# Mutating a nanobody against an MmcQ/YjbR family protein

The target is an MmcQ/YjbR family DNA-binding protein from Campylobacterota, possibly a single domain of it.

Target sequence: MNLEQLENILNSKKGSTKEYPFGDDVAVFKVINKMFALVLWRELPLKINLKCLPTDAKIYREIYKCVKPGYHMNKKHWNTITIDDTIKDEIVIDMINESYHLVVCKLTKKEKNDLQHHI

Starting nanobody: QVQLVESGGSLVQPGGSLRLSCAASGRTDSINAMGWFRQAPGKEREFVAAISLYGGSTNYADSAKGRFTLSRDNTKNTVYLQMNSLKPDDTAVYYCAAAVAYALLPYPSSVRYWGQGTQVTVSS

The two are predicted to dock like this:
Amino acid sequence: MNLEQLENILNSKKGSTKEYPFGDDVAVFKVINKMFALVLWRELPLKINLKCLPTDAKIYREIYKCVKPGYHMNKKHWNTITIDDTIKDEIVIDMINESYHLVVCKLTKKEKNDLQHHI
Amino acid sequence: QVQLVESGGSLVQPGGSLRLSCAASGRTDSINAMGWFRQAPGKEREFVAAISLYGGSTNYADSAKGRFTLSRDNTKNTVYLQMNSLKPDDTAVYYCAAAVAYALLPYPSSVRYWGQGTQVTVSS
């Protein structure tokens, strides 16, 4: 998966915005101003930080060599994934969806309603 | 809280077909994957199949590949397990499972919600 494909997936999430709050090296994707993905786009292979349930994060790290505790993130709730040949694109896409839904699930009722009506 | 309700378990002859259904209700926005496990008497609960609710990707245990097909409805609240070429070894209670992580569904510890189970018996 190349950068263009990855960003297309991330931008397709309802209410997704891309920002560079930590400088040019990290693209931060947010929903209702909350981070759900951080892309280390200068890395080769690409790296992405994604939110994960703590118990699932631990299992992912055991199964996938390319999955490590979140770099500069809360290591309980975030993983860093090196998008290399050891992980299928379909798995990365599902991990993106998981991270997005974890963030959306913690939104307030008003914020969830605002997102539902977002175009 | 998500509730899972299985249906479609029955007695069938060897070589027959059966379709299982699992309907999810409640906080279904808190799950990203659904699938099936089975448990024969005296055996451990084993993974059968998983589907991603958003990507549509499917994963099958070796014992199910080529015979079973997991699919979902347009609402993503119901999944179906089409079971063809059934064998006596497929006799088990089939449990619907739901989790956040599609890739982890084969691991029972990742399962957030279990159904009550539906009995499938393959016998002449």

The site is mostly helical. The nanobody's CDR3 loop lies across a largely hydrophobic patch of target residues L53, I59, Y60, I63 and I91, bordered by the acidic D56, D94 and E98. CDR2 reaches the target's D94, N97 and H101, while R27 of CDR1 sits near the target's like-charged K112.

All structures and binding outcomes here come from computation, and none has been measured. Residues are numbered sequentially along each chain, not by an antibody scheme. Each mutant is made from, and compared with, the current lead, which at first is the starting nanobody.

## CDR2 and the hydrophobic patch

What does S52W+Y54L+S109T do? In the binder, S52 hydrogen-bonds to target D94, Y54 rests against target N97 and H101 and hydrogen-bonds to the latter, and S109 grazes target I59.

Prediction: The mutant is expected to bind far worse, with no reliable placement on the target. Both CDR2 hydroxyls are gone and tryptophan may crowd the site, but no single mutation can be blamed.

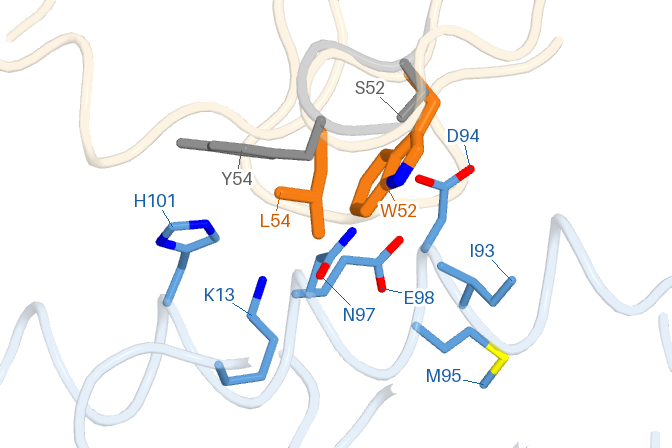
S52W+Y54L overlaid on the earlier pose near target D94, N97 and H101, with old side chains gray, new ones orange and target residues blue. Only one of the repeated predictions is pictured each time, with dashes for its possible hydrogen bonds; the discussion ignores those that don't recur across predictions.

How does Y107T fare? The binder's Y107 lies against target I63.

Prediction: This is predicted to impair binding severely, and no dependable pose emerges. Threonine is probably too short to cover I63 as the aromatic ring does.

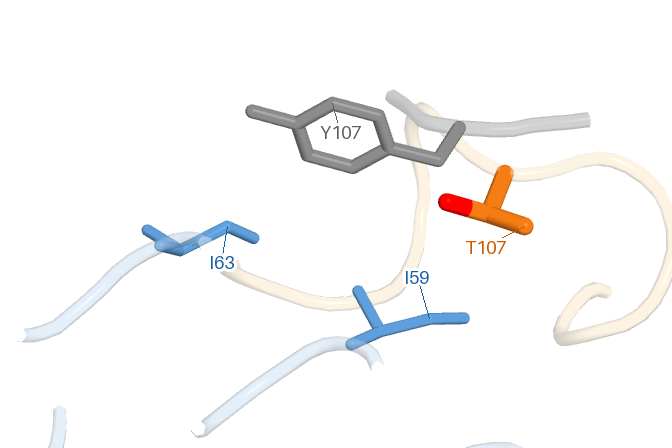
Y107T beside target I59 and I63.

What happens with L104M? The binder's L104 nestles among target D56, I59 and Y60.

Prediction: The swap is expected to hurt badly, leaving the pose uncertain. Methionine is also hydrophobic, but it is unbranched and more flexible, so leucine's shape seems to matter.

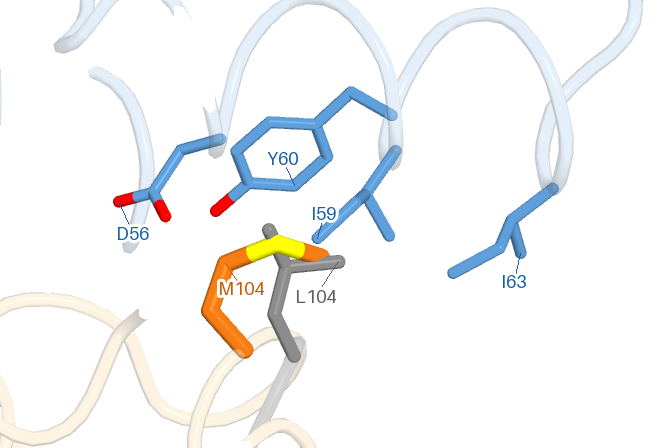
L104M among target D56, I59, Y60 and I63.

## CDR3 and the acidic border

What is the effect of A101S? The binder's A101 touches target Y60.

Prediction: The mutant is predicted to bind better and becomes the current lead. S101 sits against target D94 and hydrogen-bonds to it, suggesting that a small hydroxyl suits this acidic border. Elsewhere, binder R27 is no longer close to target K112, which may ease repulsion, and binder A103 loses its packing on target I91.

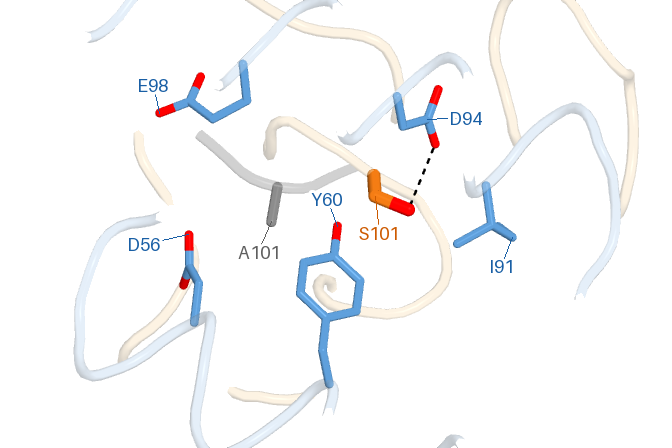
A101S with target Y60, D94 and E98.

Does S109R change anything? The binder's S109 only brushes target I59.

Prediction: It is predicted to improve binding and is carried forward. R109 makes just a glancing contact with target T55, which does not explain the gain. Added positive charge near an acidic surface is one possibility.

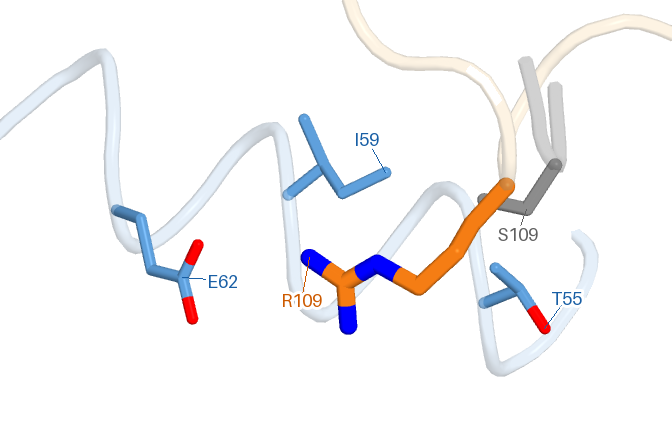
S109R near target T55, I59 and E62.

What about R112S? The binder's R112 leans on target L53 and forms salt bridges with target D56 and E98.

Prediction: Binding is predicted to be much worse, with no convincing pose. Serine has neither arginine's reach nor its charge, so it probably gives up both the packing and the ion pairing.

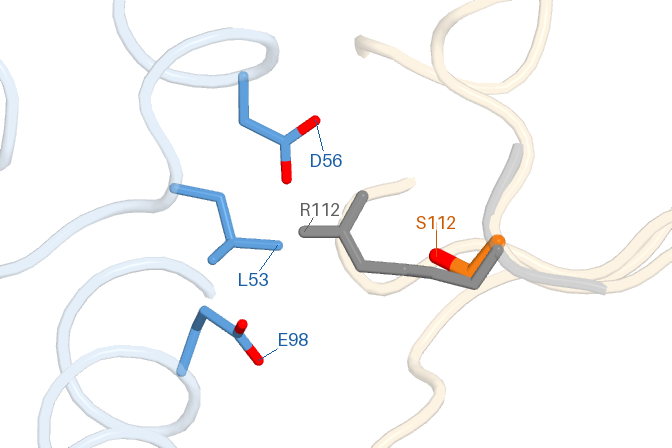
R112S overlaid on the earlier pose, with target L53, D56 and E98.

How does V100Q compare? In the current lead, binder V100 rests against target E98.

Prediction: This mutation is expected to hurt and is not kept. Q100 contacts target L53 and L102, and the pose shifts. Binder D29 and N32 gain contact with target H101, and binder Y54 with target N97. However, binder S101 loses its hydrogen bond and packing with target D94, and binder Y102 leaves target I91. A longer, polar side chain between leucines may pull CDR3 out of position.

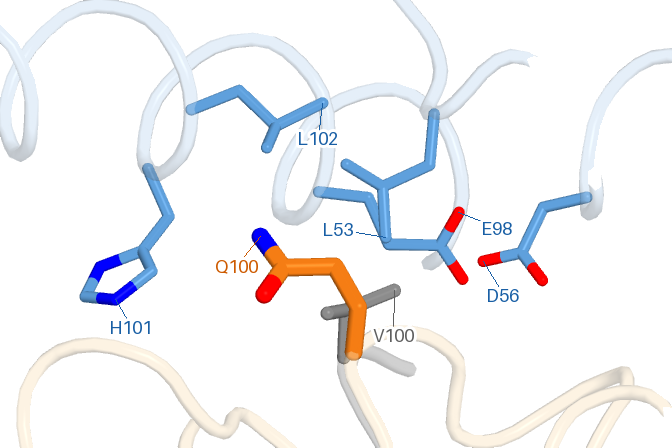
V100Q with target L53, E98 and L102, the old binder overlaid on the new pose.

## CDR1 and the middle of CDR3

What follows from I31L+N32Y+A103S? In the binder, I31 has no steady target contact, N32 grazes target D94, and A103 lightly touches target I63, Y64 and I91.

Prediction: Together these are expected to help, and the mutant becomes the current lead. L31 still has no steady contact, Y32 lies against target H101, and S103 packs against and hydrogen-bonds to target D94.

The pose shifts too. Binder D29 gains a salt bridge with target K112, and binder V100 moves from target E98 to L53 and L102. Binder S57 loses a hydrogen bond to target E90, and binder S101 trades target D94 for Y60 and E98. The new ring and hydroxyl are both plausible contributors, but their effects cannot be separated.

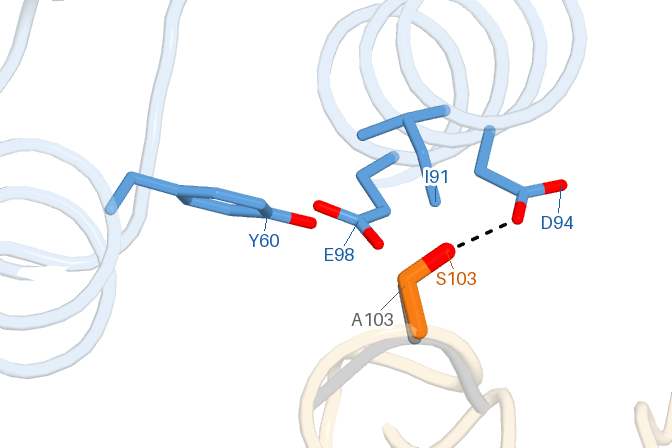
A103S with target I91, D94 and E98, the old binder overlaid on the new pose.

Where does Y32D+S101A+L104P lead? Binder Y32 contacts target H101, binder S101 hydrogen-bonds to target Y60 and E98, and binder L104 sits against target D56, I59 and Y60.

Prediction: The combination is predicted to impair binding greatly, and no reliable pose is found. It removes a ring, a hydroxyl and a branched hydrophobic side chain at once, so any of them could be responsible.

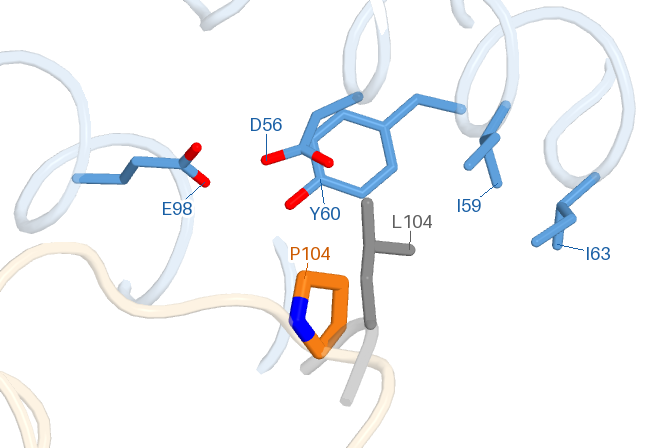
L104P with target D56, I59, Y60 and I63.

What does S101A do alone? It removes the binder hydroxyl that bonds to target Y60 and E98.

Prediction: The mutant is expected to bind much worse. A101 only skims target D56, Y60 and E98, and the pose moves. Binder V100 loses target L102, and binder S103 loses its hydrogen bond to target D94. The S101 hydroxyl therefore seems to steady its neighbours, in keeping with the earlier gain from A101S.

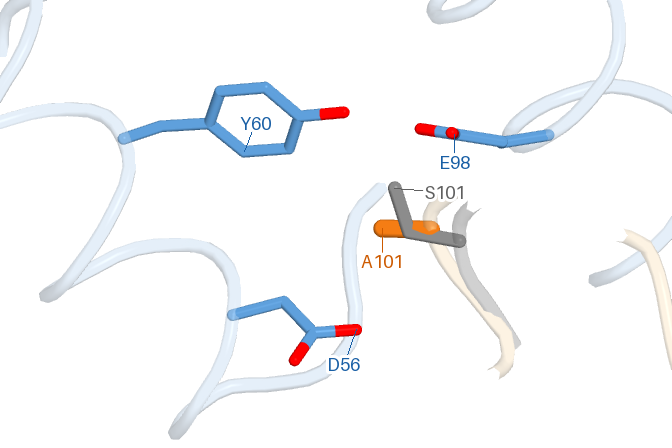
S101A with target D56, Y60 and E98.

How does S30L fare? The binder's S30 makes slight contact with target C105.

Prediction: Binding is predicted to stay about the same, so the current lead stands. L30 packs against C105, and its backbone hydrogen-bonds to target H101. These added contacts bring no clear benefit, perhaps because they lie at the rim.

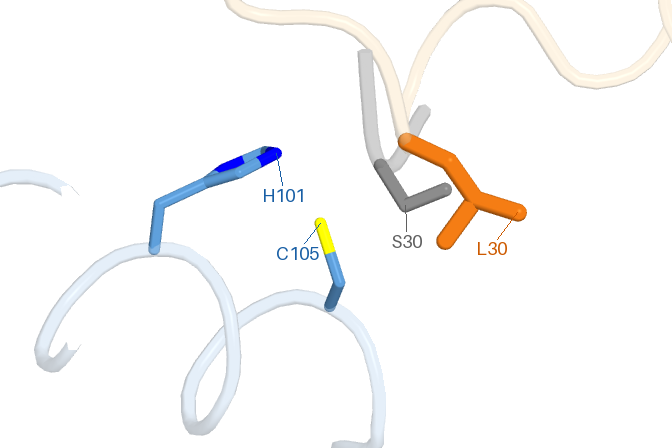
S30L near target H101 and C105.

What happens with S101H? It puts a polar ring where the binder's serine bonds to target Y60 and E98.

Prediction: This is expected to hurt severely, with no trustworthy pose. Histidine can form hydrogen bonds, but it is probably too bulky to make them here.

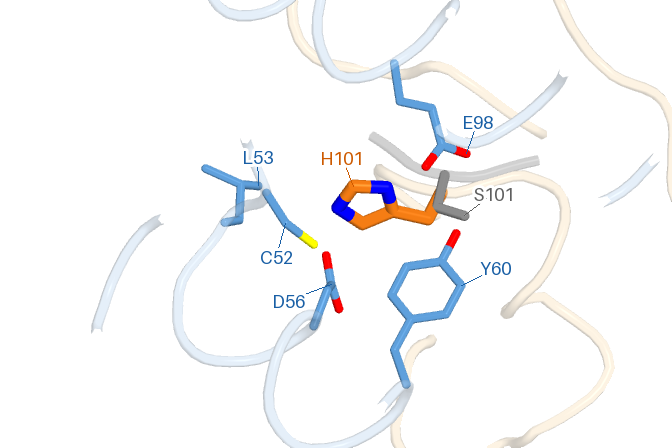
S101H among target L53, D56, Y60 and E98.

What is the effect of D29E? The binder's D29 forms a salt bridge with target K112.

Prediction: It is expected to make little difference and is not adopted. E29 shows a backbone hydrogen bond to target H101 in place of the salt bridge, suggesting that this particular ion pair is dispensable.

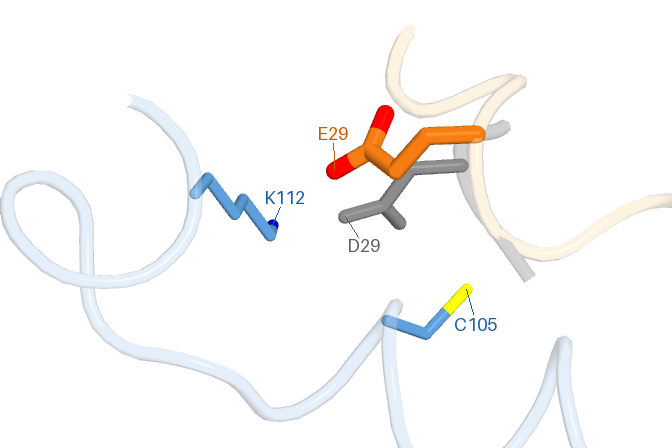
D29E near target C105 and K112.

## The CDR3 contacts around target Y60

How does L104Y compare? The binder's leucine fills the space by target D56, I59 and Y60.

Prediction: The mutant is predicted to bind far worse and has no settled placement. Tyrosine may be too long and flat for this space. As with methionine, hydrophobic character alone appears insufficient.

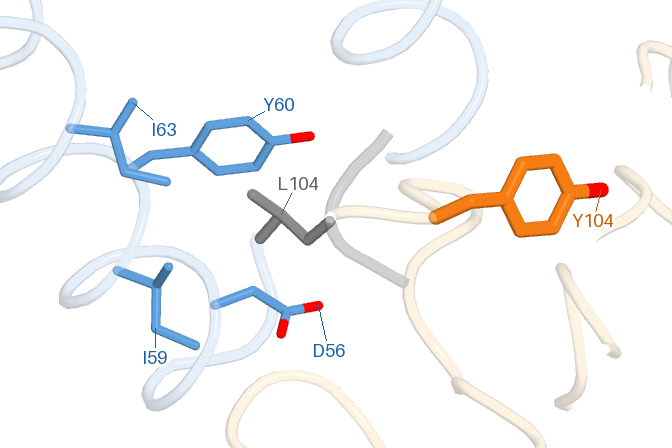
L104Y overlaid on the earlier pose, with target D56, I59, Y60 and I63.

What does Y32A+S101Y+S103A do? Binder Y32 lies against target H101, while binder S101 hydrogen-bonds to target Y60 and E98, and binder S103 to target D94.

Prediction: It is predicted to impair binding heavily, leaving no credible pose. The alanines remove a ring and a hydroxyl, and tyrosine may crowd position 101 as histidine seems to. Their separate shares are unknown.

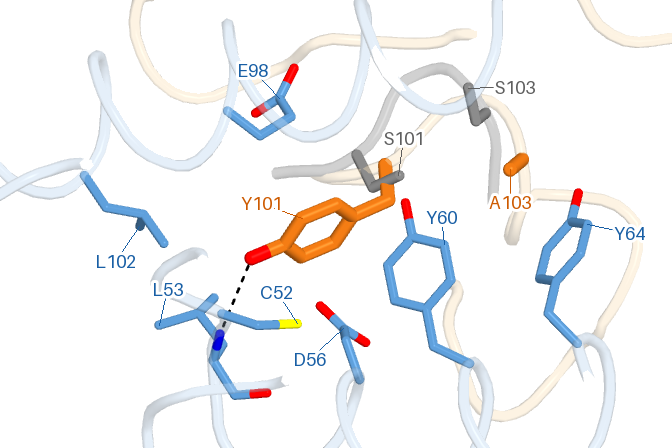
S101Y+S103A with target D56, Y60, Y64 and E98.

What about L104P alone? It replaces the binder leucine that contacts target D56, I59 and Y60.

Prediction: Proline is expected to hurt greatly, again without a dependable pose. It has less reach than leucine and restricts the backbone, either of which could spoil the fit. This mutation alone could account for the result of Y32D+S101A+L104P, though so could S101A.

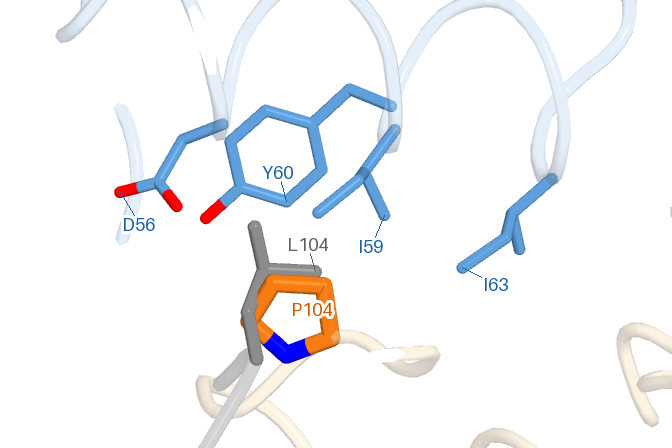
L104P beside target D56, I59, Y60 and I63.

## What this target wants

The best design overall carries I31L+N32Y+A101S+A103S+S109R. It is predicted to bind far better than the starting nanobody, with moderate confidence in the modelled interface.

Final nanobody: QVQLVESGGSLVQPGGSLRLSCAASGRTDSLYAMGWFRQAPGKEREFVAAISLYGGSTNYADSAKGRFTLSRDNTKNTVYLQMNSLKPDDTAVYYCAAAVSYSLLPYPRSVRYWGQGTQVTVSS

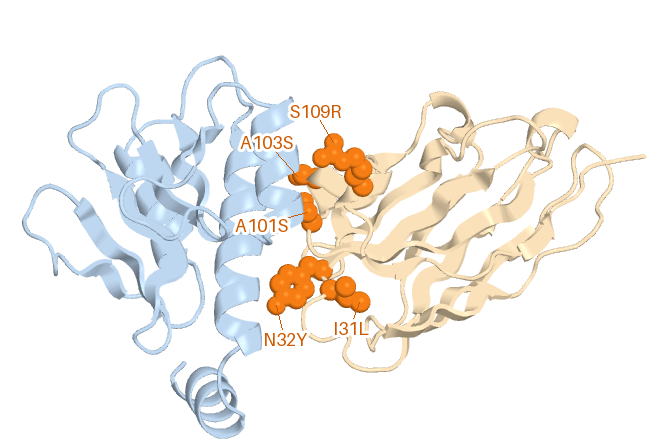
The whole final complex, with the target pale blue, the binder pale orange and side chains that differ from the start shown as orange spheres.

The predictions favor an interface carried mainly by CDR3. On the hydrophobic patch, they favor binder L104 against target D56, I59 and Y60, binder Y107 over target I63, and a compact, nonpolar V100 by target L53 and L102.

Along the acidic border, they favor small hydroxyls and arginines. Binder S101 bonds to target Y60 and E98, and binder S103 to target D94, although S103 was never tested alone. In the final model, binder R109 lies against target I59 and forms a salt bridge with target E62. Binder R112 retains its contact with target L53, though its earlier salt bridges are no longer seen.

In CDR1, binder Y32 against target H101 belongs to the favored combination, while positions 29 and 30 tolerate the changes tried.

The predictions argue against methionine, tyrosine or proline at binder position 104, alanine or a bulky ring at 101, glutamine at 100, and shortening Y107 or R112. They also suggest caution about replacing S52 and Y54 together.